Mutating a nanobody against a Sesamum integrase zinc-binding domain-containing protein

The target is an integrase zinc-binding domain-containing protein from Sesamum, possibly just one domain of it: MTLSWTTPIVRFLREGTLPKDFKEARKMKIRSAWFVLIDGDLYKRGFSSPLLKCLNPDKVEYVLREIHEGSCGNHFGARSLSKKVLRQGYYWPTMIKDASALVRKCAPC

The starting binder is a nanobody, numbered sequentially along its chain: DVQLVESGGGLVQPGGSLRLSCAASGRTISDYAMGWFRQAPGKAREFVVAINWDGSTRDAVSLEGRFTISRDNAKNTVYLQINSLRPEDTAVYYCASMEGGDFDYGGFEEFYDYWGQGTLVTVSS

Here is the predicted structure of the unmutated complex.
């Protein structure tokens, strides 16, 4: 069983399971209102944007690298990379932080 | 590491205006969501206004647009402009920042990771 940032959200949406701590339970209720399960996959809805497929950590590096390298010779900044990830329909909570880390490792960028 | 320092609080007259400042260090504010919250004596802390990394803003509807957030990226500073001050605006005002922000949660204090010490605004009658 792979545990990730999505695990407690999926458990709540399927079973109503909440953390015992009151503050964490409230945070889970607030957070989970922005997610839906469709055919076993977790999606994040935005205020006025289409559904975004939630990525677990094991897929994040691969997807982020593929989008960054798919820009073909132009190594964009972290904000541009994050916008491209959103346009591809993906979401995870640390997207900007992870994009910034990738860009800092890329010397041409 | 990340520090947020509010300033600009004080005693003001009803109907007046005040600008609060939040100087940040340890991070570049234009990469994160930044927010203002306030806590009146004996009350829960409440959301005032926030600005996302892309410049979009969100404010508490109950405050009727009297509160405006802005930032100066060169100074790494976030501002809160408070207009048409009322006695009920008396509170300690806090600046806060999200570590890895989803701005959909920008109105909920539970999702802010770094907080300033607060600055007191008193609106006299």
């Amino acid at each position: 069983m792979t545990l990730s940032w999505t695990t407690p959200i999926v458990r709540f949406l399927r079973e109503g399971t909440l953390p015992k701590d009151f503050k964490e339970a409230r945070k889970m209720k607030i957070r989970s209102a922005w997610f839906v399960l469709i055919d076993g996959d977790l999606y994040k809805r935005g205020f006025s944007s289409p559904l975004l497929k939630c990525l677990n950590p094991d897929k994040v590096e691969y997807v982020l690298r593929e989008i960054h390298e798919g820009s073909c010779g132009n190594h964009f900044g972290a904000r541009s990379l994050s916008k491209k990830v959103l346009r591809q329909g993906y979401y995870w909570p640390t997207m900007i932080k992870d994009a910034s880390a990738l860009v800092r490792k890329c010397a041409p960028c | 590491d990340v520090q947020l320092v509010e300033s600009g609080g004080g005693l003001v007259q009803p109907g007046g205006s005040l600008r609060l400042s939040c100087a940040a260090s340890g991070r570049t504010i234009s990469d994160y969501a930044m927010g203002w919250f306030r806590q009146a004596p004996g009350k829960a802390r409440e959301f005032v206004v926030a600005i996302n990394w892309d410049g979009s803003t969100r404010d508490a509807v109950s405050l009727e647009g009297r509160f405006t957030i802005s930032r100066d990226n060169a100074k790494n500073t976030v501002y809160l402009q408070i207009n048409s001050l009322r006695p009920e605006d008396t509170a300690v005002y806090y600046c806060a920042s999200m570590e890895g922000g989803d701005f959909d949660y920008g109105g909920f204090e539970e999702f802010y990771d770094y907080w300033g010490q607060g600055t007191l605004v008193t609106v006299s009658s």

All structures here are computed rather than measured, so read every effect on binding as a prediction.

Trial 1 makes Ser30Trp in CDR1 and Phe108His in CDR3, and comes out ahead of the starting design in the prediction. Ser30 only grazes the target's Arg79, whereas tryptophan spreads across its Ala78, Arg79, Ile96 and Ser100. His108 meets the target's Ile30 just as phenylalanine does. The added tryptophan surface is a plausible cause, though the mutations arrive together. This design becomes the reference, the running best on which trials build.

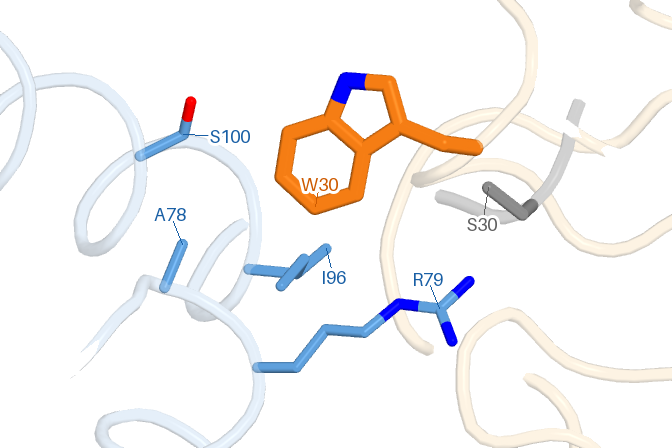
Ser30Trp, with the old side chain in gray, the new one in orange, and target residues Ala78, Arg79, Ile96 and Ser100 in blue. Each close-up shows one of several predicted models, with close polar atoms joined by dashes; the text counts only contacts that most of the models share.

Trial 2, Phe111Trp in CDR3, falls behind in the prediction. Phe111 lies against Lys27 and Ile30 on a target helix, and with tryptophan the binder cannot be placed reliably. The larger ring may not fit.

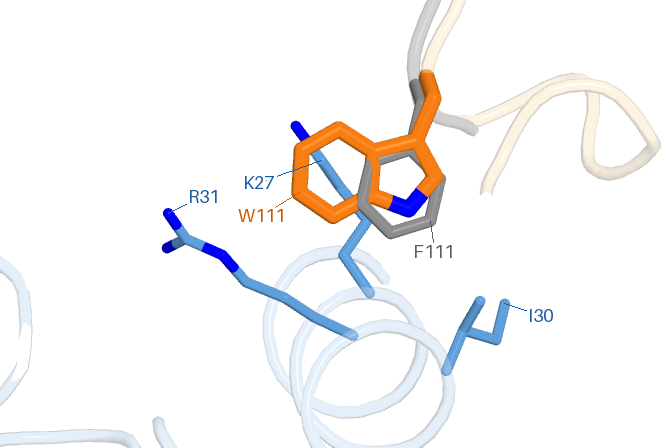
Phe111Trp beside the target's Lys27, Ile30 and Arg31.

Asp104Ser in CDR3 puts trial 3 ahead in the prediction and joins the reference. Aspartate touches the target's Trp34 and forms a salt bridge with its Lys44. Serine keeps the Trp34 contact and hydrogen-bonds to the lysine instead. A small, neutral polar group may sit more comfortably beside the aromatic ring than a charge does.

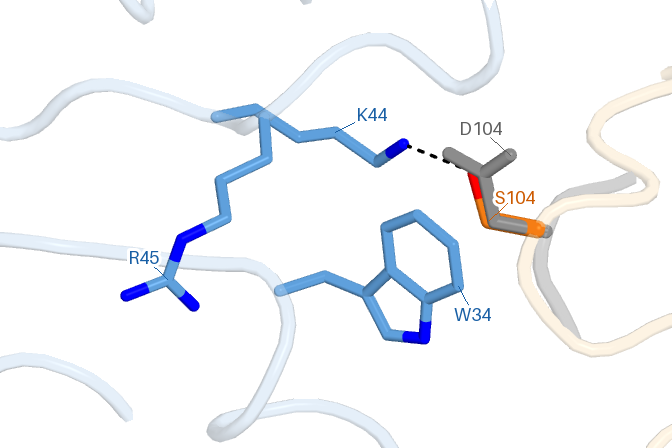
Asp104Ser with the target's Trp34, Lys44 and Arg45.

Trial 4 combines Glu99His and Ser104Pro, both in CDR3, and comes out far behind in the prediction, with no dependable bound structure. Glu99 only brushes the target's Lys97, while Ser104 engages its Trp34 and Lys44. Proline removes the hydroxyl and constrains the backbone, but the lost negative charge at 99 could also matter.

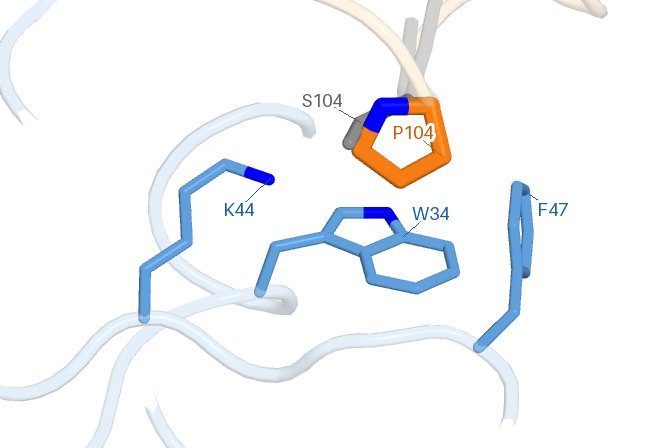
Ser104Pro near the target's Trp34, Lys44 and Phe47.

With Phe103Asp and Glu110Asp in CDR3, trial 5 ends up behind in the prediction. Position 103 still touches the target's Phe47, and position 110 keeps its salt bridge to Arg26 and contact with Lys27. Elsewhere, some contacts appear, but the binder's Asp54 loses a backbone hydrogen bond to the target's Arg79, and its Asp102 loses a hydrogen bond to Tyr91. The cost may lie in these indirect shifts.

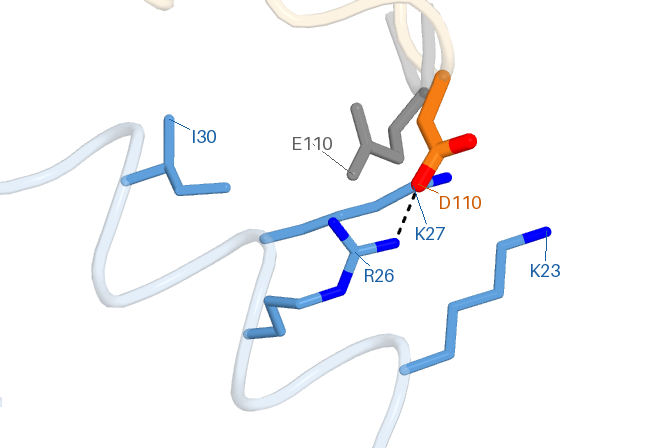
Glu110Asp among the target's Lys23, Arg26, Lys27 and Ile30.

Trial 6 pairs Trp53Asp in CDR2 with Phe103Val, and the prediction places it behind. Trp53 covers the target's Arg79, Ser82, Lys83, Leu86 and Ile96. Aspartate retains only the Ile96 contact and a backbone hydrogen bond to Arg79, while Val103 hardly reaches the target's Phe47. Both mutations shrink the contact surface, and either could contribute.

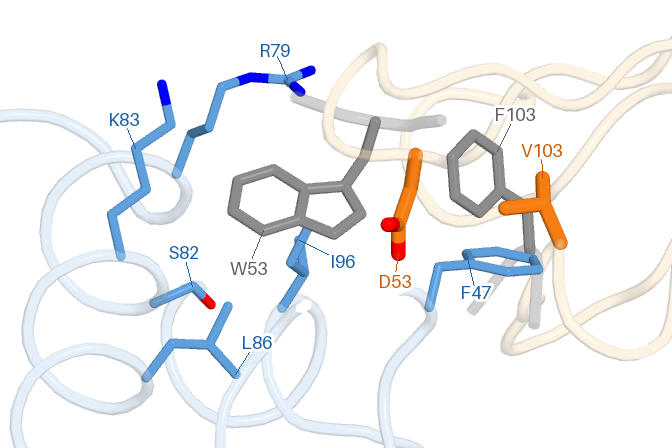
Trp53Asp and Phe103Val with the target's Phe47, Arg79, Ser82, Lys83, Leu86 and Ile96.

In trial 7, Gly55Ser in CDR2 and Tyr105Arg in CDR3 come out far behind in the prediction, and the binder's position becomes uncertain. Gly55 makes only glancing contact with the target's Arg79, but Tyr105 rests against its Arg31 and Trp34. Trading that ring for a positive charge beside an arginine looks unfavorable, although the serine's effect cannot be separated out.

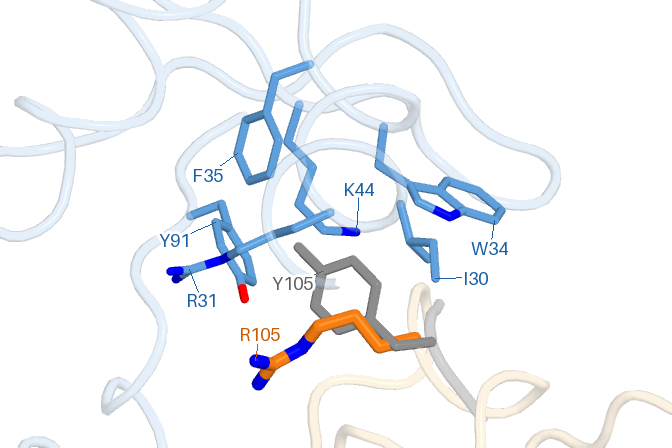
Tyr105Arg near the target's Ile30, Arg31, Trp34, Phe35, Lys44 and Tyr91.

Trial 8 tries Phe103Asp with His108Phe and lands behind in the prediction. Phe108 keeps the contact with the target's Ile30, while Asp103 only skims its Phe47. The binder's Asp54 and Asp102 lose the same hydrogen bonds as in trial 5. That casts suspicion on the shared aspartate at 103, though it is never tested alone.

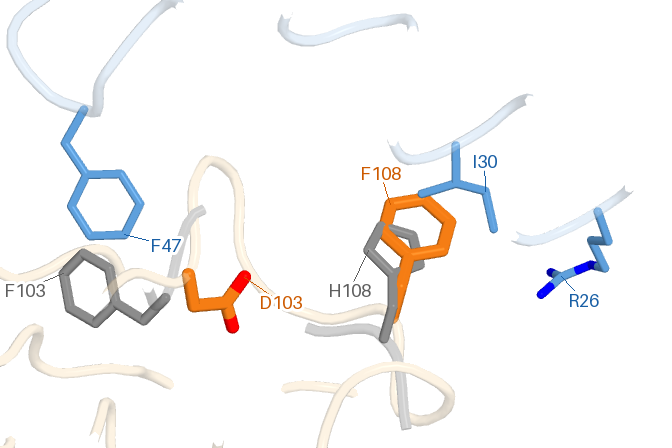
His108Phe and Phe103Asp with the target's Arg26, Ile30 and Phe47.

Asp31His in CDR1 leaves trial 9 about level in the prediction, so the reference keeps aspartate. Either side chain touches the target's Ile96, suggesting that this contact needs no negative charge.

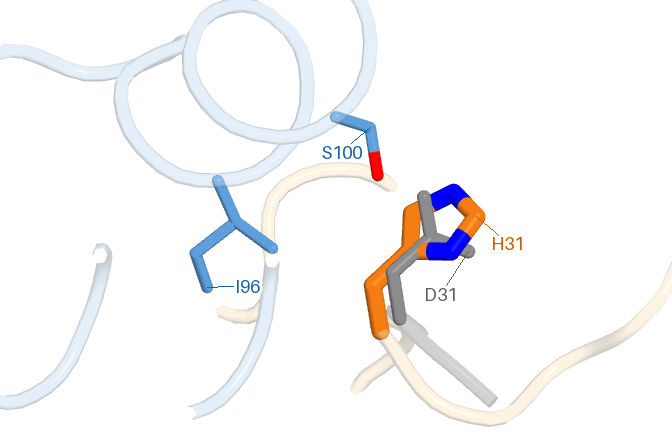
Asp31His beside the target's Ile96 and Ser100.

Trial 10 makes Tyr105Asp alone and comes out far behind in the prediction. No reliable complex emerges once the ring against the target's Arg31 and Trp34 is gone. Given the arginine variant too, the likely need is for a broad aromatic surface, which neither charge replaces.

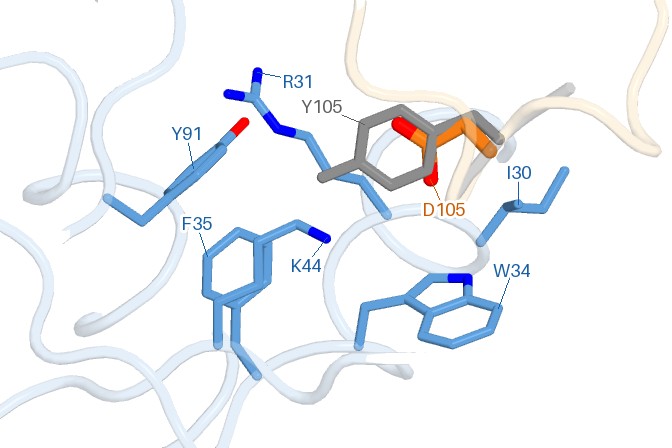
Tyr105Asp near the target's Ile30, Arg31, Trp34, Phe35, Lys44 and Tyr91.

For trial 11, Gly100Ile in CDR3, the prediction is roughly even, and glycine stays. Isoleucine settles against the target's Pro93, which glycine scarcely reaches. However, the binder's Trp30, Asp31 and Trp53 give up interactions with the target's Ala78, Ile96 and Arg79, respectively, perhaps canceling the gain.

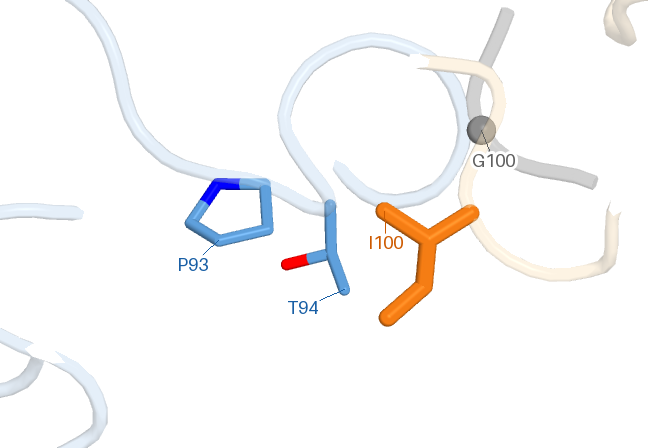
Gly100Ile next to the target's Pro93 and Thr94.

Trial 12 brings together Asp31Glu and Phe111Asp and finishes far behind in the prediction, without a trustworthy binding arrangement. The first only lengthens a side chain touching the target's Ile96. The second removes a ring lying along its Lys27, Ile30 and Arg31. Since position 31 tolerates histidine and position 111 is sensitive even to tryptophan, losing phenylalanine is the likelier cause.

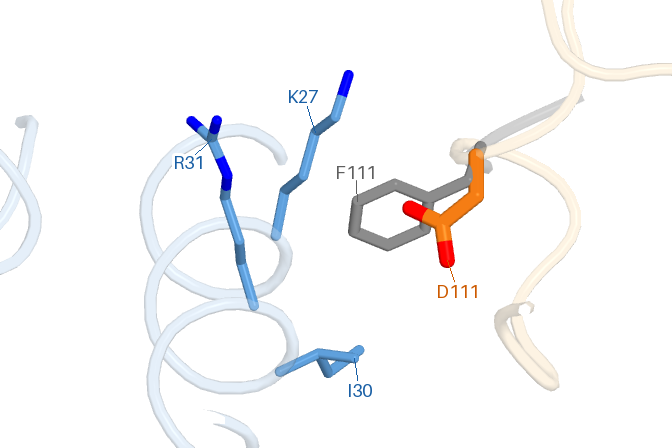
Phe111Asp beside the target's Lys27, Ile30 and Arg31.

Phe103Ile, in trial 13, comes out ahead in the prediction and is carried forward. Isoleucine touches the target's Phe47 more lightly than phenylalanine does, while the binder's Trp30 regains a contact with the target's Ser100 that disappeared in trial 3. These small changes do not clearly explain the improvement.

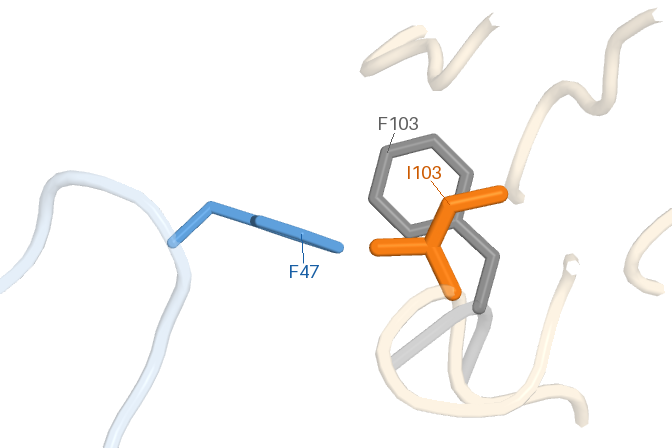
Phe103Ile beside the target's Phe47.

Trial 14 makes Trp53Val and His108Phe, and the prediction puts it far behind. Phe108 still meets the target's Ile30, but Val53 keeps only Ile96, losing Arg79, Ser82 and Leu86. The binder's Trp30 and Asp31 shed contacts too. Neither valine nor aspartate at 53 is tested alone, but both results suggest that this patch needs tryptophan's breadth.

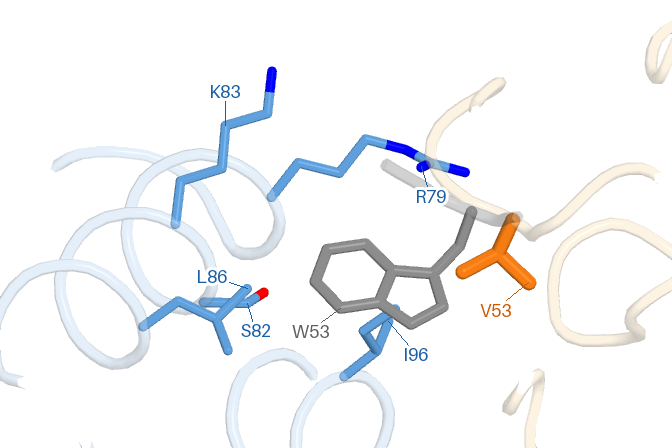
Trp53Val with the target's Arg79, Ser82, Lys83, Leu86 and Ile96.

With Gly55Asp and Glu110Leu, trial 15 moves ahead in the prediction and becomes the reference. Asp55 forms a salt bridge with the target's Arg79 where glycine has no steady contact, although the binder's Trp53 stops leaning on that arginine. Leu110 gives up glutamate's salt bridge to the target's Arg26 but lies along Lys23, Arg26 and Lys27, whose long carbon chains can accommodate a nonpolar neighbor. Either mutation, or both, may supply the gain.

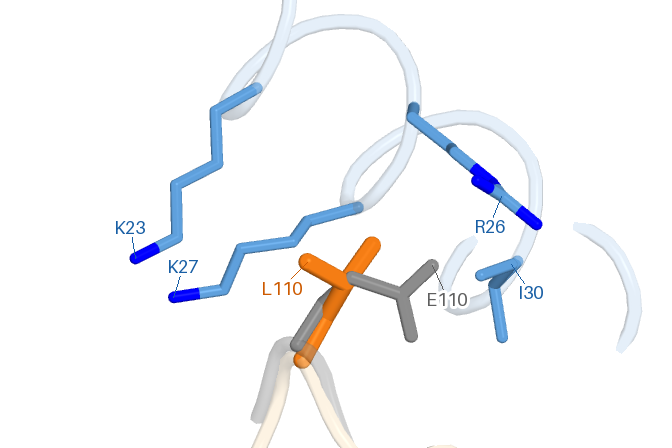
Glu110Leu among the target's Lys23, Arg26, Lys27 and Ile30.

Trial 16, Gly100Gln with Ser104Asp, comes out behind in the prediction. Glutamine reaches the target's Thr94, where glycine only brushes Pro93 and Ile96. Asp104 restores the salt bridge to the target's Lys44 but loses serine's backbone hydrogen bond to Trp34. The binder's Trp30 also loses much of its footing. The result agrees with trial 3's preference for serine, though glutamine may share responsibility.

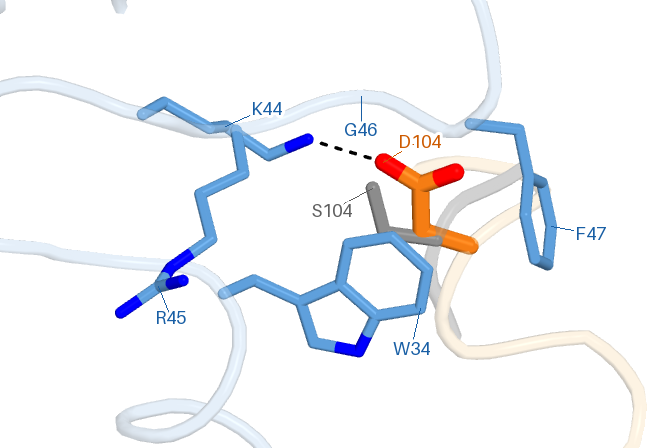
Ser104Asp with the target's Trp34, Lys44, Arg45, Gly46 and Phe47.

In trial 17, Asp102Asn in CDR3 drops far behind in the prediction. Asp102 forms a salt bridge with the target's Lys44 and a hydrogen bond with its Tyr91, and with asparagine the complex cannot be modeled with confidence. The side chains are nearly the same size, so the negative charge is probably what matters.

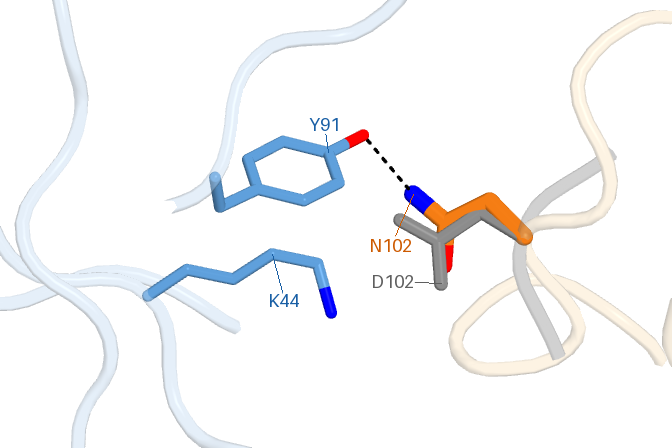
Asp102Asn with the target's Lys44 and Tyr91.

The best design overall is the one from trial 15, carrying Ser30Trp, Gly55Asp, Phe103Ile, Asp104Ser, Phe108His and Glu110Leu. It comes out far ahead of the start in the prediction, with a moderately confident modeled interface.

Its sequence is: DVQLVESGGGLVQPGGSLRLSCAASGRTIWDYAMGWFRQAPGKAREFVVAINWDDSTRDAVSLEGRFTISRDNAKNTVYLQINSLRPEDTAVYYCASMEGGDISYGGHELFYDYWGQGTLVTVSS

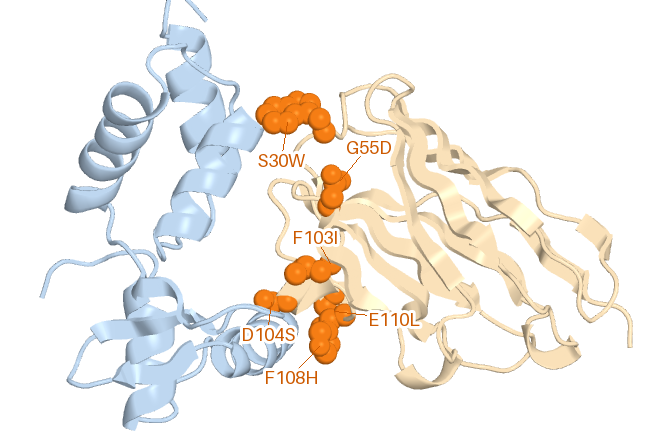
The whole final complex, with the target in pale blue, the binder in pale orange, and side chains that differ from the start as orange spheres.

Against this target, the predictions favor aromatic side chains laid over its helices. The binder's Trp30 and Trp53 cover the region around the target's Arg79 and Ile96, Tyr105 meets its Arg31 and Trp34, and Phe111 meets its Lys27 and Ile30. They also favor a negative charge at binder position 102, facing the target's Lys44 and Tyr91, with a small, neutral serine at 104 and isoleucine at 103. Asp55 and Leu110 are favored as a pair, and His108 is supported only in combination with other changes.

The predictions argue against shrinking Trp53, enlarging Phe111, putting a charge at 105 or 111, or neutralizing Asp102. Aspartate at 103 and proline at 104 are also suspect, while added bulk at 100 brings no predicted gain. Although the site is rich in lysine and arginine, acidic residues appear to help only in particular places, and much of this surface seems to prefer a ring or a nonpolar side chain.